User: What is the target, and where does the binder sit on it?

Model: It is a DUF4298 domain-containing protein from Peptoniphilaceae, possibly just one domain of it. The site is mostly helical, mixing tyrosines and aliphatic side chains with several acidic residues.

User: Here is the target sequence: MADINKIKEMEEILNKNTKEVEDFRKALEKFKNSQKDYKKLSDYYSSEEYMKDLEESNQGKIDPEISQGIFSEDLVYDLLGDNYYLAVDMLELATEIIKNN

And here is the starting design, a 90-residue minibinder: NNLSPSERTDVGYRGHQEFLARLYRRLRRDAIPKIEAMIAELTVVRAATQAKRDATGDDAEVEAYDDYLAVLEAHIRLLSGIAAKLKAMN

Predicted starting complex, target first:
């Protein structure tokens, strides 16, 4: 005789995981689309223009009402690392999926 | 600091480029062993899958194992290429 409670549990897992895959696909697409803007920021941060603007910021020449977190030592630096480690995380997840199938 | 503003910018830019180079070198050094661990895990699965494939007399099972082996090989090649590229940049 079929175990009705196990069948119900498996159906719930199916429904939840189906939604999780769809939600992740949407989030992944949004993140993929954001990488164009990320590249703009990363290219600016590595540029000679950034260093000139940073020096002007250090001299107080930029309107102090403008947010200047891009000139902090930590914010862009942390984002560069986070983006890189996230790429490694995605490889690890893909490897886990493939190795179990 | 006796450097003119233009000279300070140039020195700062060179220092900043060295800083970024050190950051990405560290990120690559951290990533490489993780990717190599992924390859090692898949290599173990590949060896186990090959052994099962070689032991079965069922043609349908052989076909399924061969399909899976092809996927494992493709992923190992991808990861190996990424690791090799990161090592060459260091």
């Amino acid at each position: 005789m079929a175990d009705i409670n196990k069948i119900k549990e498996m159906e719930e897992i199916l429904n939840k995981n189906t939604k999780e895959v769809e939600d992740f696909r949407k989030a992944l697409e949004k993140f993929k689309n954001s990488q164009k803007d990320y590249k703009k920021l990363s290219d600016y941060y590595s540029s000679e223009e950034y260093m000139k603007d940073l020096e002007e910021s250090n001299q107080g020449k930029i309107d102090p009402e403008i947010s200047q977190g891009i000139f902090s030592e930590d914010l862009v630096y942390d984002l560069l690392g986070d983006n890189y480690y996230l790429a490694v995380d995605m490889l690890e997840l893909a490897t886990e999926i493939i190795k179990n199938n | 600091n006796n450097l003119s503003p233009s000279e300070r910018t140039d020195v700062g830019y060179r220092g900043h480029q060295e800083f970024l180079a050190r950051l990405y070198r560290r990120l690559r050094r951290d990533a490489i062993p993780k990717i190599e661990a992924m390859i090692a895990e898949l290599t173990v699965v590949r060896a186990a899958t090959q052994a099962k494939r070689d032991a079965t007399g069922d043609d349908a099972e052989v076909e399924a194992y061969d399909d899976y082996l092809a996927v494992l090989e493709a992923h190992i090649r991808l990861l190996s290429g990424i690791a090799a590229k990161l090592k060459a940049m260091n």

How should I read the comparisons?

Model: Every structure and binding outcome here is predicted, and none is measured. Each mutant changes the binder and is compared with the current lead, initially the starting design.

User: Binder Arg26, in the first helix, hydrogen-bonds to target Tyr77. What does Arg26Leu do?

Model: Predicted affinity is about the same, so the lead stays. Leucine finds no lasting contact, which suggests that this hydrogen bond is dispensable.

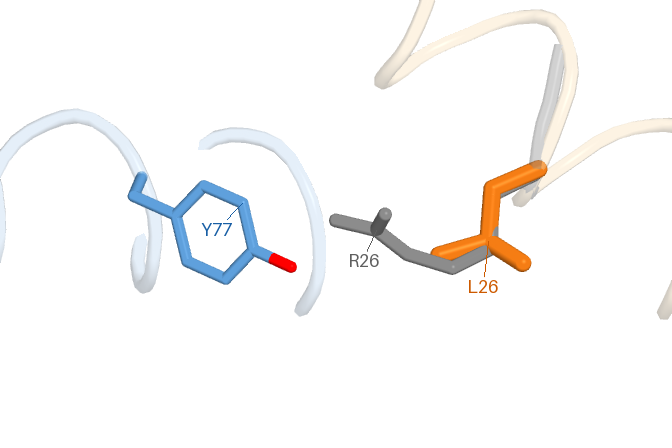
Arg26Leu beside target Tyr77, with the old side chain gray, the new one orange and target residues blue. In every panel, a dashed line is a polar contact in that particular model; only those that persist from model to model count as bonds in the text.

User: What about Tyr13Thr with Val45His? In the first helix, Tyr13 rests on target Ser47, Glu48 and Met51, while Val45 grazes target Lys99.

Model: Predicted affinity hardly moves, and neither is kept. Thr13 touches only Glu48, while His45 lies against Lys99 and hydrogen-bonds to its backbone. Losses and gains may cancel.

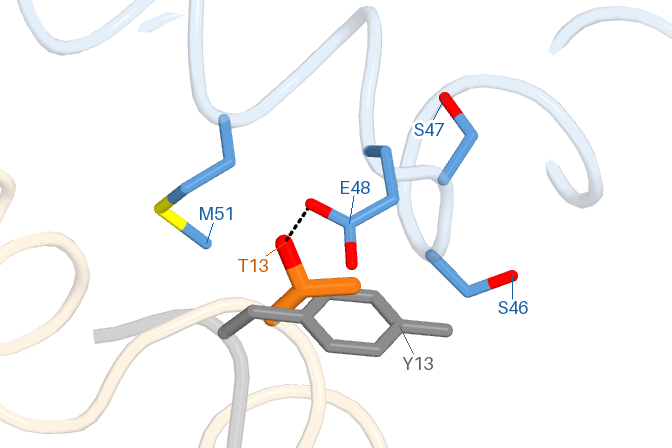
Tyr13Thr near target Ser46, Ser47, Glu48 and Met51.

User: Leu72, in the second helix, only brushes target Ile98. How does Leu72Phe fare?

Model: Predicted affinity decreases, and the mutant has no reliable pose. The ring may be too bulky, though so light a contact explains little.

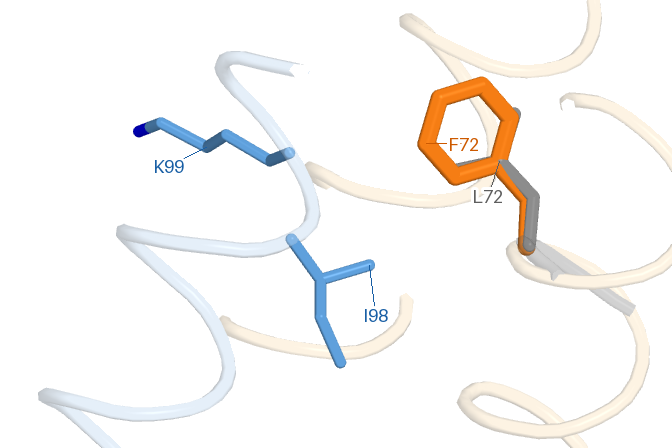
Leu72Phe overlaid on the lead's pose, near target Ile98 and Lys99.

User: Take His16Glu with Met38Thr, both in the first helix. His16 hydrogen-bonds to the backbone of target Tyr45 and touches Tyr45, Tyr50 and Met51. Met38 lies on target Leu91, Glu92 and Thr95.

Model: The pair decreases predicted affinity and leaves the placement uncertain. Glutamate would put charge against a largely nonpolar patch, and threonine lacks methionine's reach, so either could be responsible.

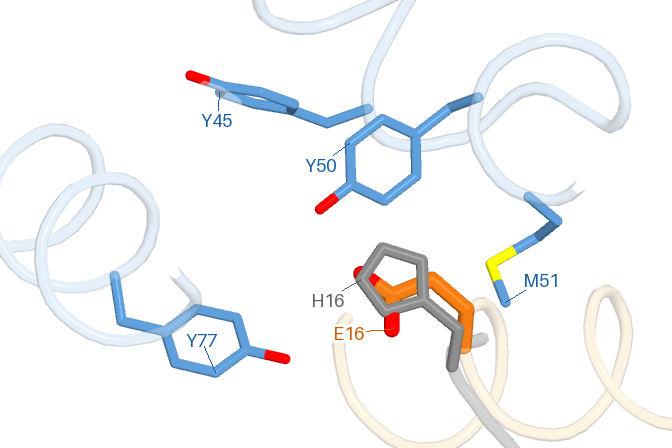
His16Glu near target Tyr45, Tyr50, Met51 and Tyr77.

User: And Ala31Val, where the first helix just reaches target Tyr84 and Val88?

Model: There is no real shift in predicted affinity, so the lead stands. Valine settles against both residues and target Tyr85, but binder His75 loses its packing with target Thr95, perhaps offsetting that.

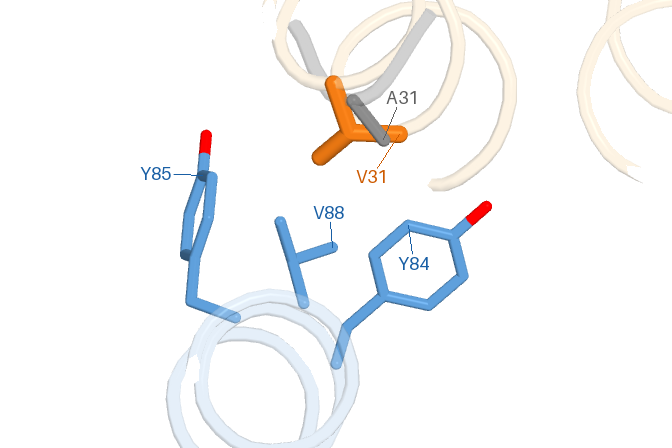
Ala31Val beside target Tyr84, Tyr85 and Val88.

User: Its neighbor Asp30 leans on target Tyr85 and hydrogen-bonds to it. What does Asp30Glu do?

Model: Predicted affinity holds steady, and Asp30 stays. Glutamate keeps the hydrogen bond without the packing, so either acid seems to serve.

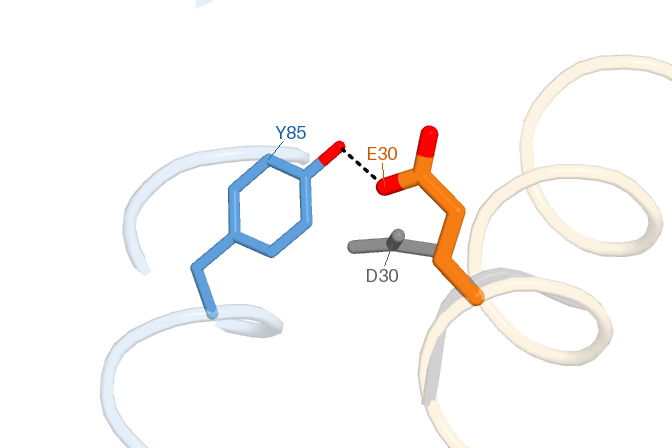
Asp30Glu beside target Tyr85.

User: Ala37, in the first helix, has no regular target contact. What about Ala37Lys?

Model: Predicted affinity increases, making this the current lead. Lysine has no regular contact either, so contacts do not explain it. Added positive charge may suit this acidic target.

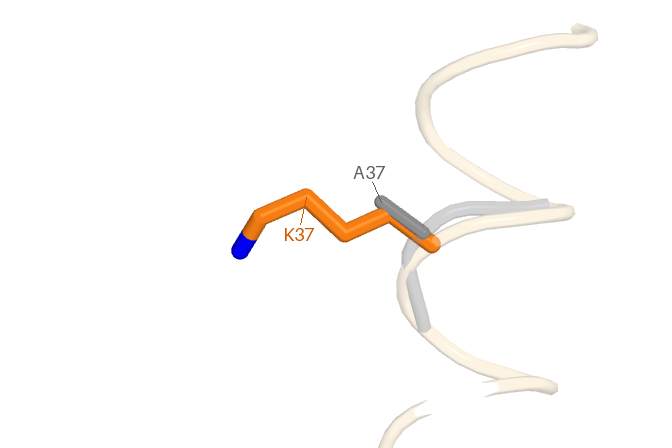
Ala37Lys, with no target residue close enough to draw.

User: Consider Phe19Trp with Glu41Met, in the same helix. Phe19 rests on target Tyr77, and Glu41 forms a salt bridge with target Lys99 while sitting near the like-charged Glu96.

Model: Predicted affinity decreases, with no dependable pose. Tryptophan could crowd Tyr77, and methionine cannot form the salt bridge, but the two effects cannot be separated.

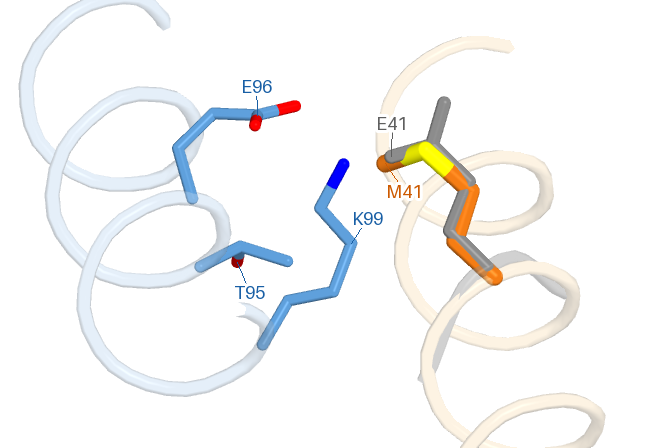
Glu41Met near target Thr95, Glu96 and Lys99.

User: What of Ser4Arg with His75Tyr? Ser4, in the N-terminal loop, has no stable contact. His75, in the second helix, hydrogen-bonds to target Thr95 and touches Ile98.

Model: Together they increase predicted affinity, and both join the lead. Arg4 forms salt bridges with target Asp74 and Asp78, and binder Pro5 and Ser6 also engage. Tyr75 keeps the Thr95 bond, adds one to the backbone of target Leu91, and covers Ala94, Thr95 and Ile98. Charge pairing and the longer ring could both contribute.

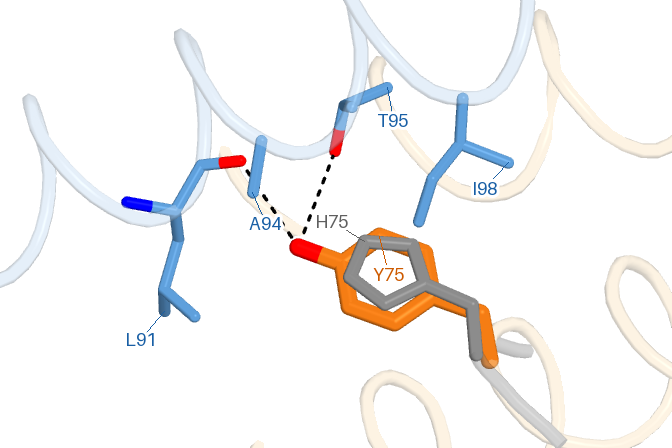
His75Tyr against target Leu91, Ala94, Thr95 and Ile98.

User: Leu42, in the first helix, nestles against target Thr95 and Lys99. How does Leu42Phe do?

Model: Predicted affinity decreases sharply, and the binder cannot be placed with confidence. The space probably fits leucine but not a rigid ring.

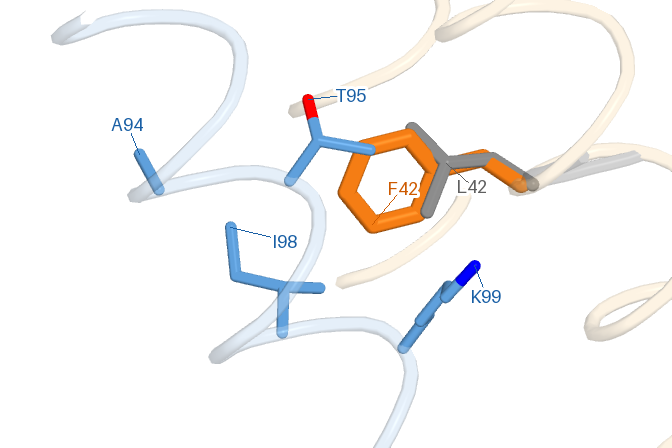
Leu42Phe overlaid on the lead's pose, near target Ala94, Thr95, Ile98 and Lys99.

User: What about Pro5His with His16Leu? Pro5, in the loop, touches target Glu73 and Tyr77, and His16 still has its packing and its bond to the target Tyr45 backbone.

Model: A large decrease in predicted affinity follows, without a trustworthy pose. Losing proline may loosen the loop, and leucine's side chain cannot hydrogen-bond. This pair cannot show which matters more.

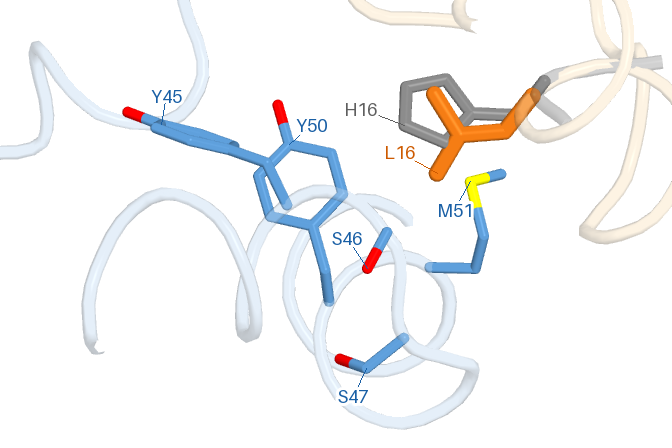
His16Leu near target Tyr45, Ser46, Ser47, Tyr50 and Met51.

User: In the second helix, Leu72 skims target Ile98, and Leu79 skims target Leu91 and Thr95. What do Leu72Gln and Leu79Glu do together?

Model: They decrease predicted affinity greatly. Gln72 grazes target Lys99, and Glu79 meets Leu91 and hydrogen-bonds to Thr95. However, binder Tyr68 and Tyr75 lose their bonds to the target backbone. Polar replacements may unseat this helix, and placing a charge against Leu91 is probably costly.

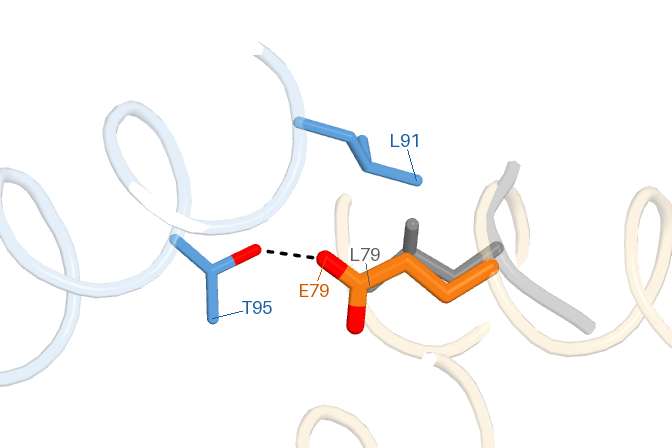
Leu79Glu beside target Leu91 and Thr95.

User: And Met38Arg, where methionine spans target Leu91, Glu92 and Thr95?

Model: Predicted affinity decreases steeply, and no convincing pose emerges. Despite the nearby acid, this spot seems to need a long, nonpolar side chain, which also fits the earlier mutant containing Thr38.

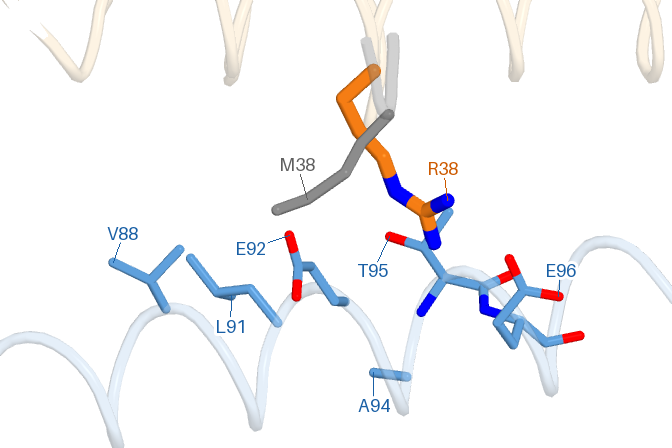
Met38Arg overlaid on the lead's pose, near target Val88, Leu91, Glu92, Ala94, Thr95 and Glu96.

User: In the loop, Arg4 pairs with target Asp74 and Asp78, and Pro5 touches Glu73 and Tyr77. What about Arg4Ser with Pro5Ser?

Model: Predicted affinity decreases. Neither serine holds a contact, binder Ser6 loses its hydrogen bonds to Asp74, and binder Arg8 its salt bridge to Glu73. The loop appears to grip as a unit, though neither change is isolated.

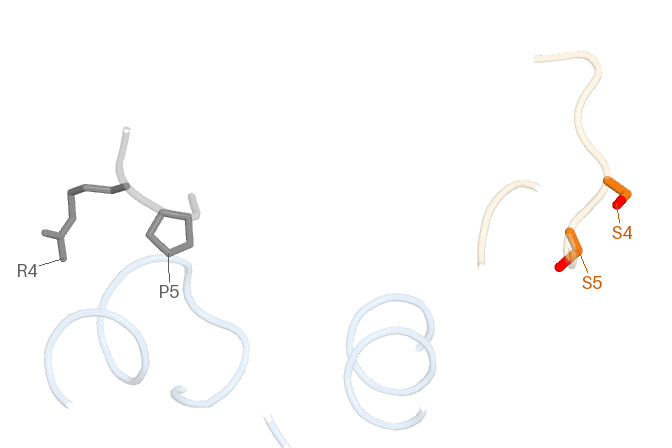
Arg4Ser and Pro5Ser, with the old binder laid onto the new pose and no target residue close enough to draw.

User: What does His16Leu do alone, given histidine's packing and backbone bond at target Tyr45?

Model: It brings a large decrease in predicted affinity. Leucine still touches target Tyr45, Tyr50 and Met51, but the hydrogen bond is gone, as are binder Arg4's salt bridges. Packing alone seems insufficient. Histidine probably fixes the helix by donating that bond, which neither leucine nor charged glutamate can do.

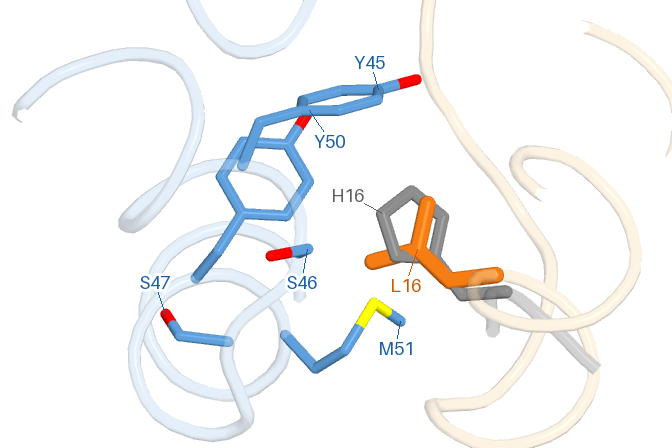
His16Leu among target Tyr45, Ser46, Ser47, Tyr50 and Met51.

User: Tyr13 still lies on target Ser47, Glu48 and Met51. How does Tyr13Leu fare?

Model: Predicted affinity increases, and Leu13 is carried forward. It keeps Glu48 and Met51 and gains no new partner. A compact hydrophobe may fit Met51 better than the ring does, whereas the shorter threonine does not reach it.

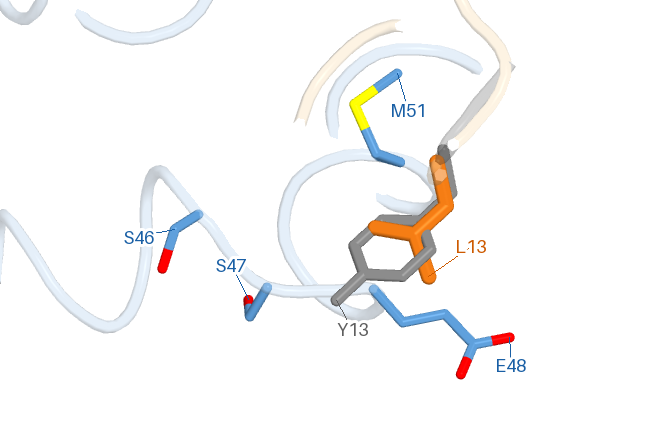
Tyr13Leu beside target Ser46, Ser47, Glu48 and Met51.

User: Take Arg8Lys with Leu72Ile. Arg8, in the loop, forms a salt bridge with target Glu73, and Leu72 lightly touches target Ile98.

Model: The result is a decrease in predicted affinity. Ile72 brushes Ile98 as before, but Lys8 loses the bridge, and binder residues 4 to 6 lose contacts with target Asp74. Arginine's broader charged head may hold the loop better, although isoleucine could also be to blame.

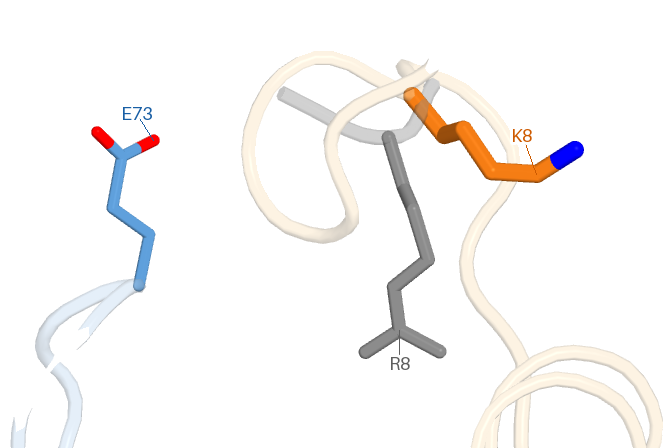
Arg8Lys near target Glu73.

User: What about Arg22Leu with Leu27Met, in the first helix? Arg22 has no persistent contact, and Leu27 sits on target Gly81, Tyr84 and Tyr85.

Model: Predicted affinity increases, and both enter the current lead. Leu22 stays clear of the target and Met27 has the same partners, so the contacts leave the gain unexplained. Flexible methionine might fit the tyrosines better, or Leu22 might steady the binder.

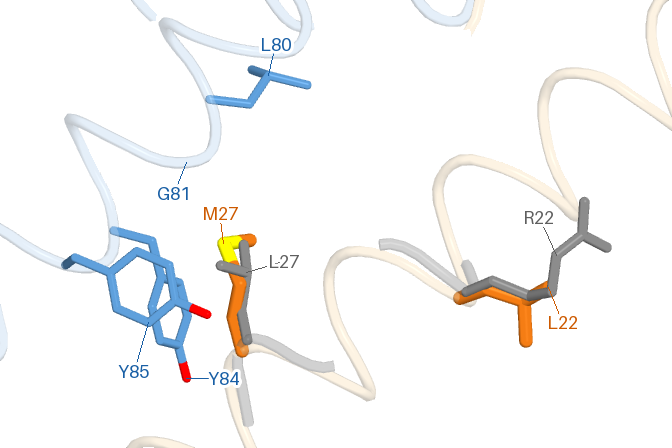
Leu27Met and Arg22Leu, with target Leu80, Gly81, Tyr84 and Tyr85.

User: Along that helix, Leu20 rests on target Tyr45 and Ser46, and Arg28 grazes target Tyr84. What do Leu20Ile and Arg28Glu do?

Model: They decrease predicted affinity. Both keep the same partners, but binder Arg8 loses its bridge to target Glu73, and Leu13 slips off target Ser47. Isoleucine's branching may shift the helix, or the added negative charge may be unwelcome.

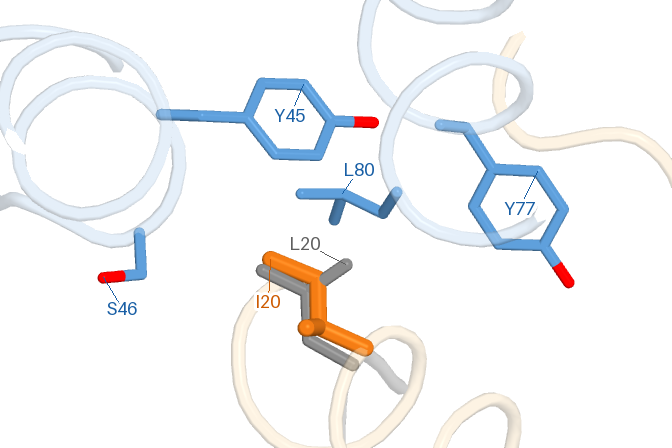
Leu20Ile near target Tyr45, Ser46, Tyr77 and Leu80.

User: Which design is best overall?

Model: The one carrying Ser4Arg, Tyr13Leu, Arg22Leu, Leu27Met, Ala37Lys and His75Tyr. Its predicted affinity is far above the starting design's, and its modelled interface is confident.

Its sequence is: NNLRPSERTDVGLRGHQEFLALLYRRMRRDAIPKIEKMIAELTVVRAATQAKRDATGDDAEVEAYDDYLAVLEAYIRLLSGIAAKLKAMN

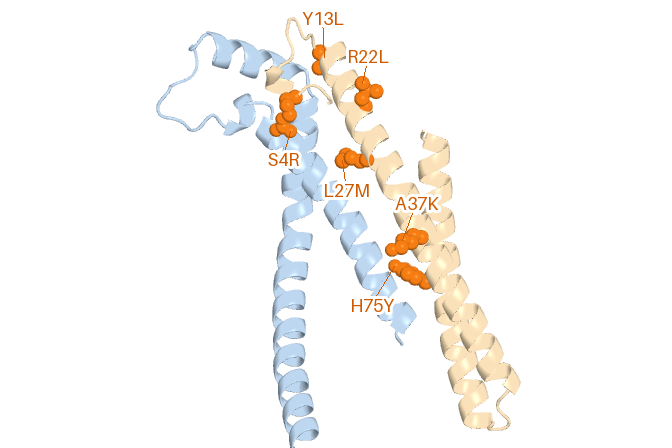
The final complex, with the target pale blue, the binder pale orange and the changed side chains as orange spheres.

User: So what does this target want from a binder?

Model: The predictions favor a long helix with well-fitted, mostly nonpolar side chains: Leu13 on target Met51, Phe19 and Leu23 on target Tyr77, Leu20 on target Tyr45, Met27 on target Tyr84 and Tyr85, and Met38 and Leu42 around target Thr95.

They also favor hydrogen bonds to the target's backbone, from binder His16 to Tyr45, Tyr68 to Ile98 and Lys99, and Tyr75 to Leu91. In the binder's loop, Arg4 and Arg8 flank Pro5 and meet the target's acidic Glu73, Asp74 and Asp78. Binder positions 26, 30 and 31 tolerate the changes tried.

Single changes argue against leucine at binder position 16, arginine at 38, and phenylalanine at 42 or 72. Paired changes suggest, less firmly, avoiding polar residues at 72 and 79 and any loss of the loop's arginines or proline.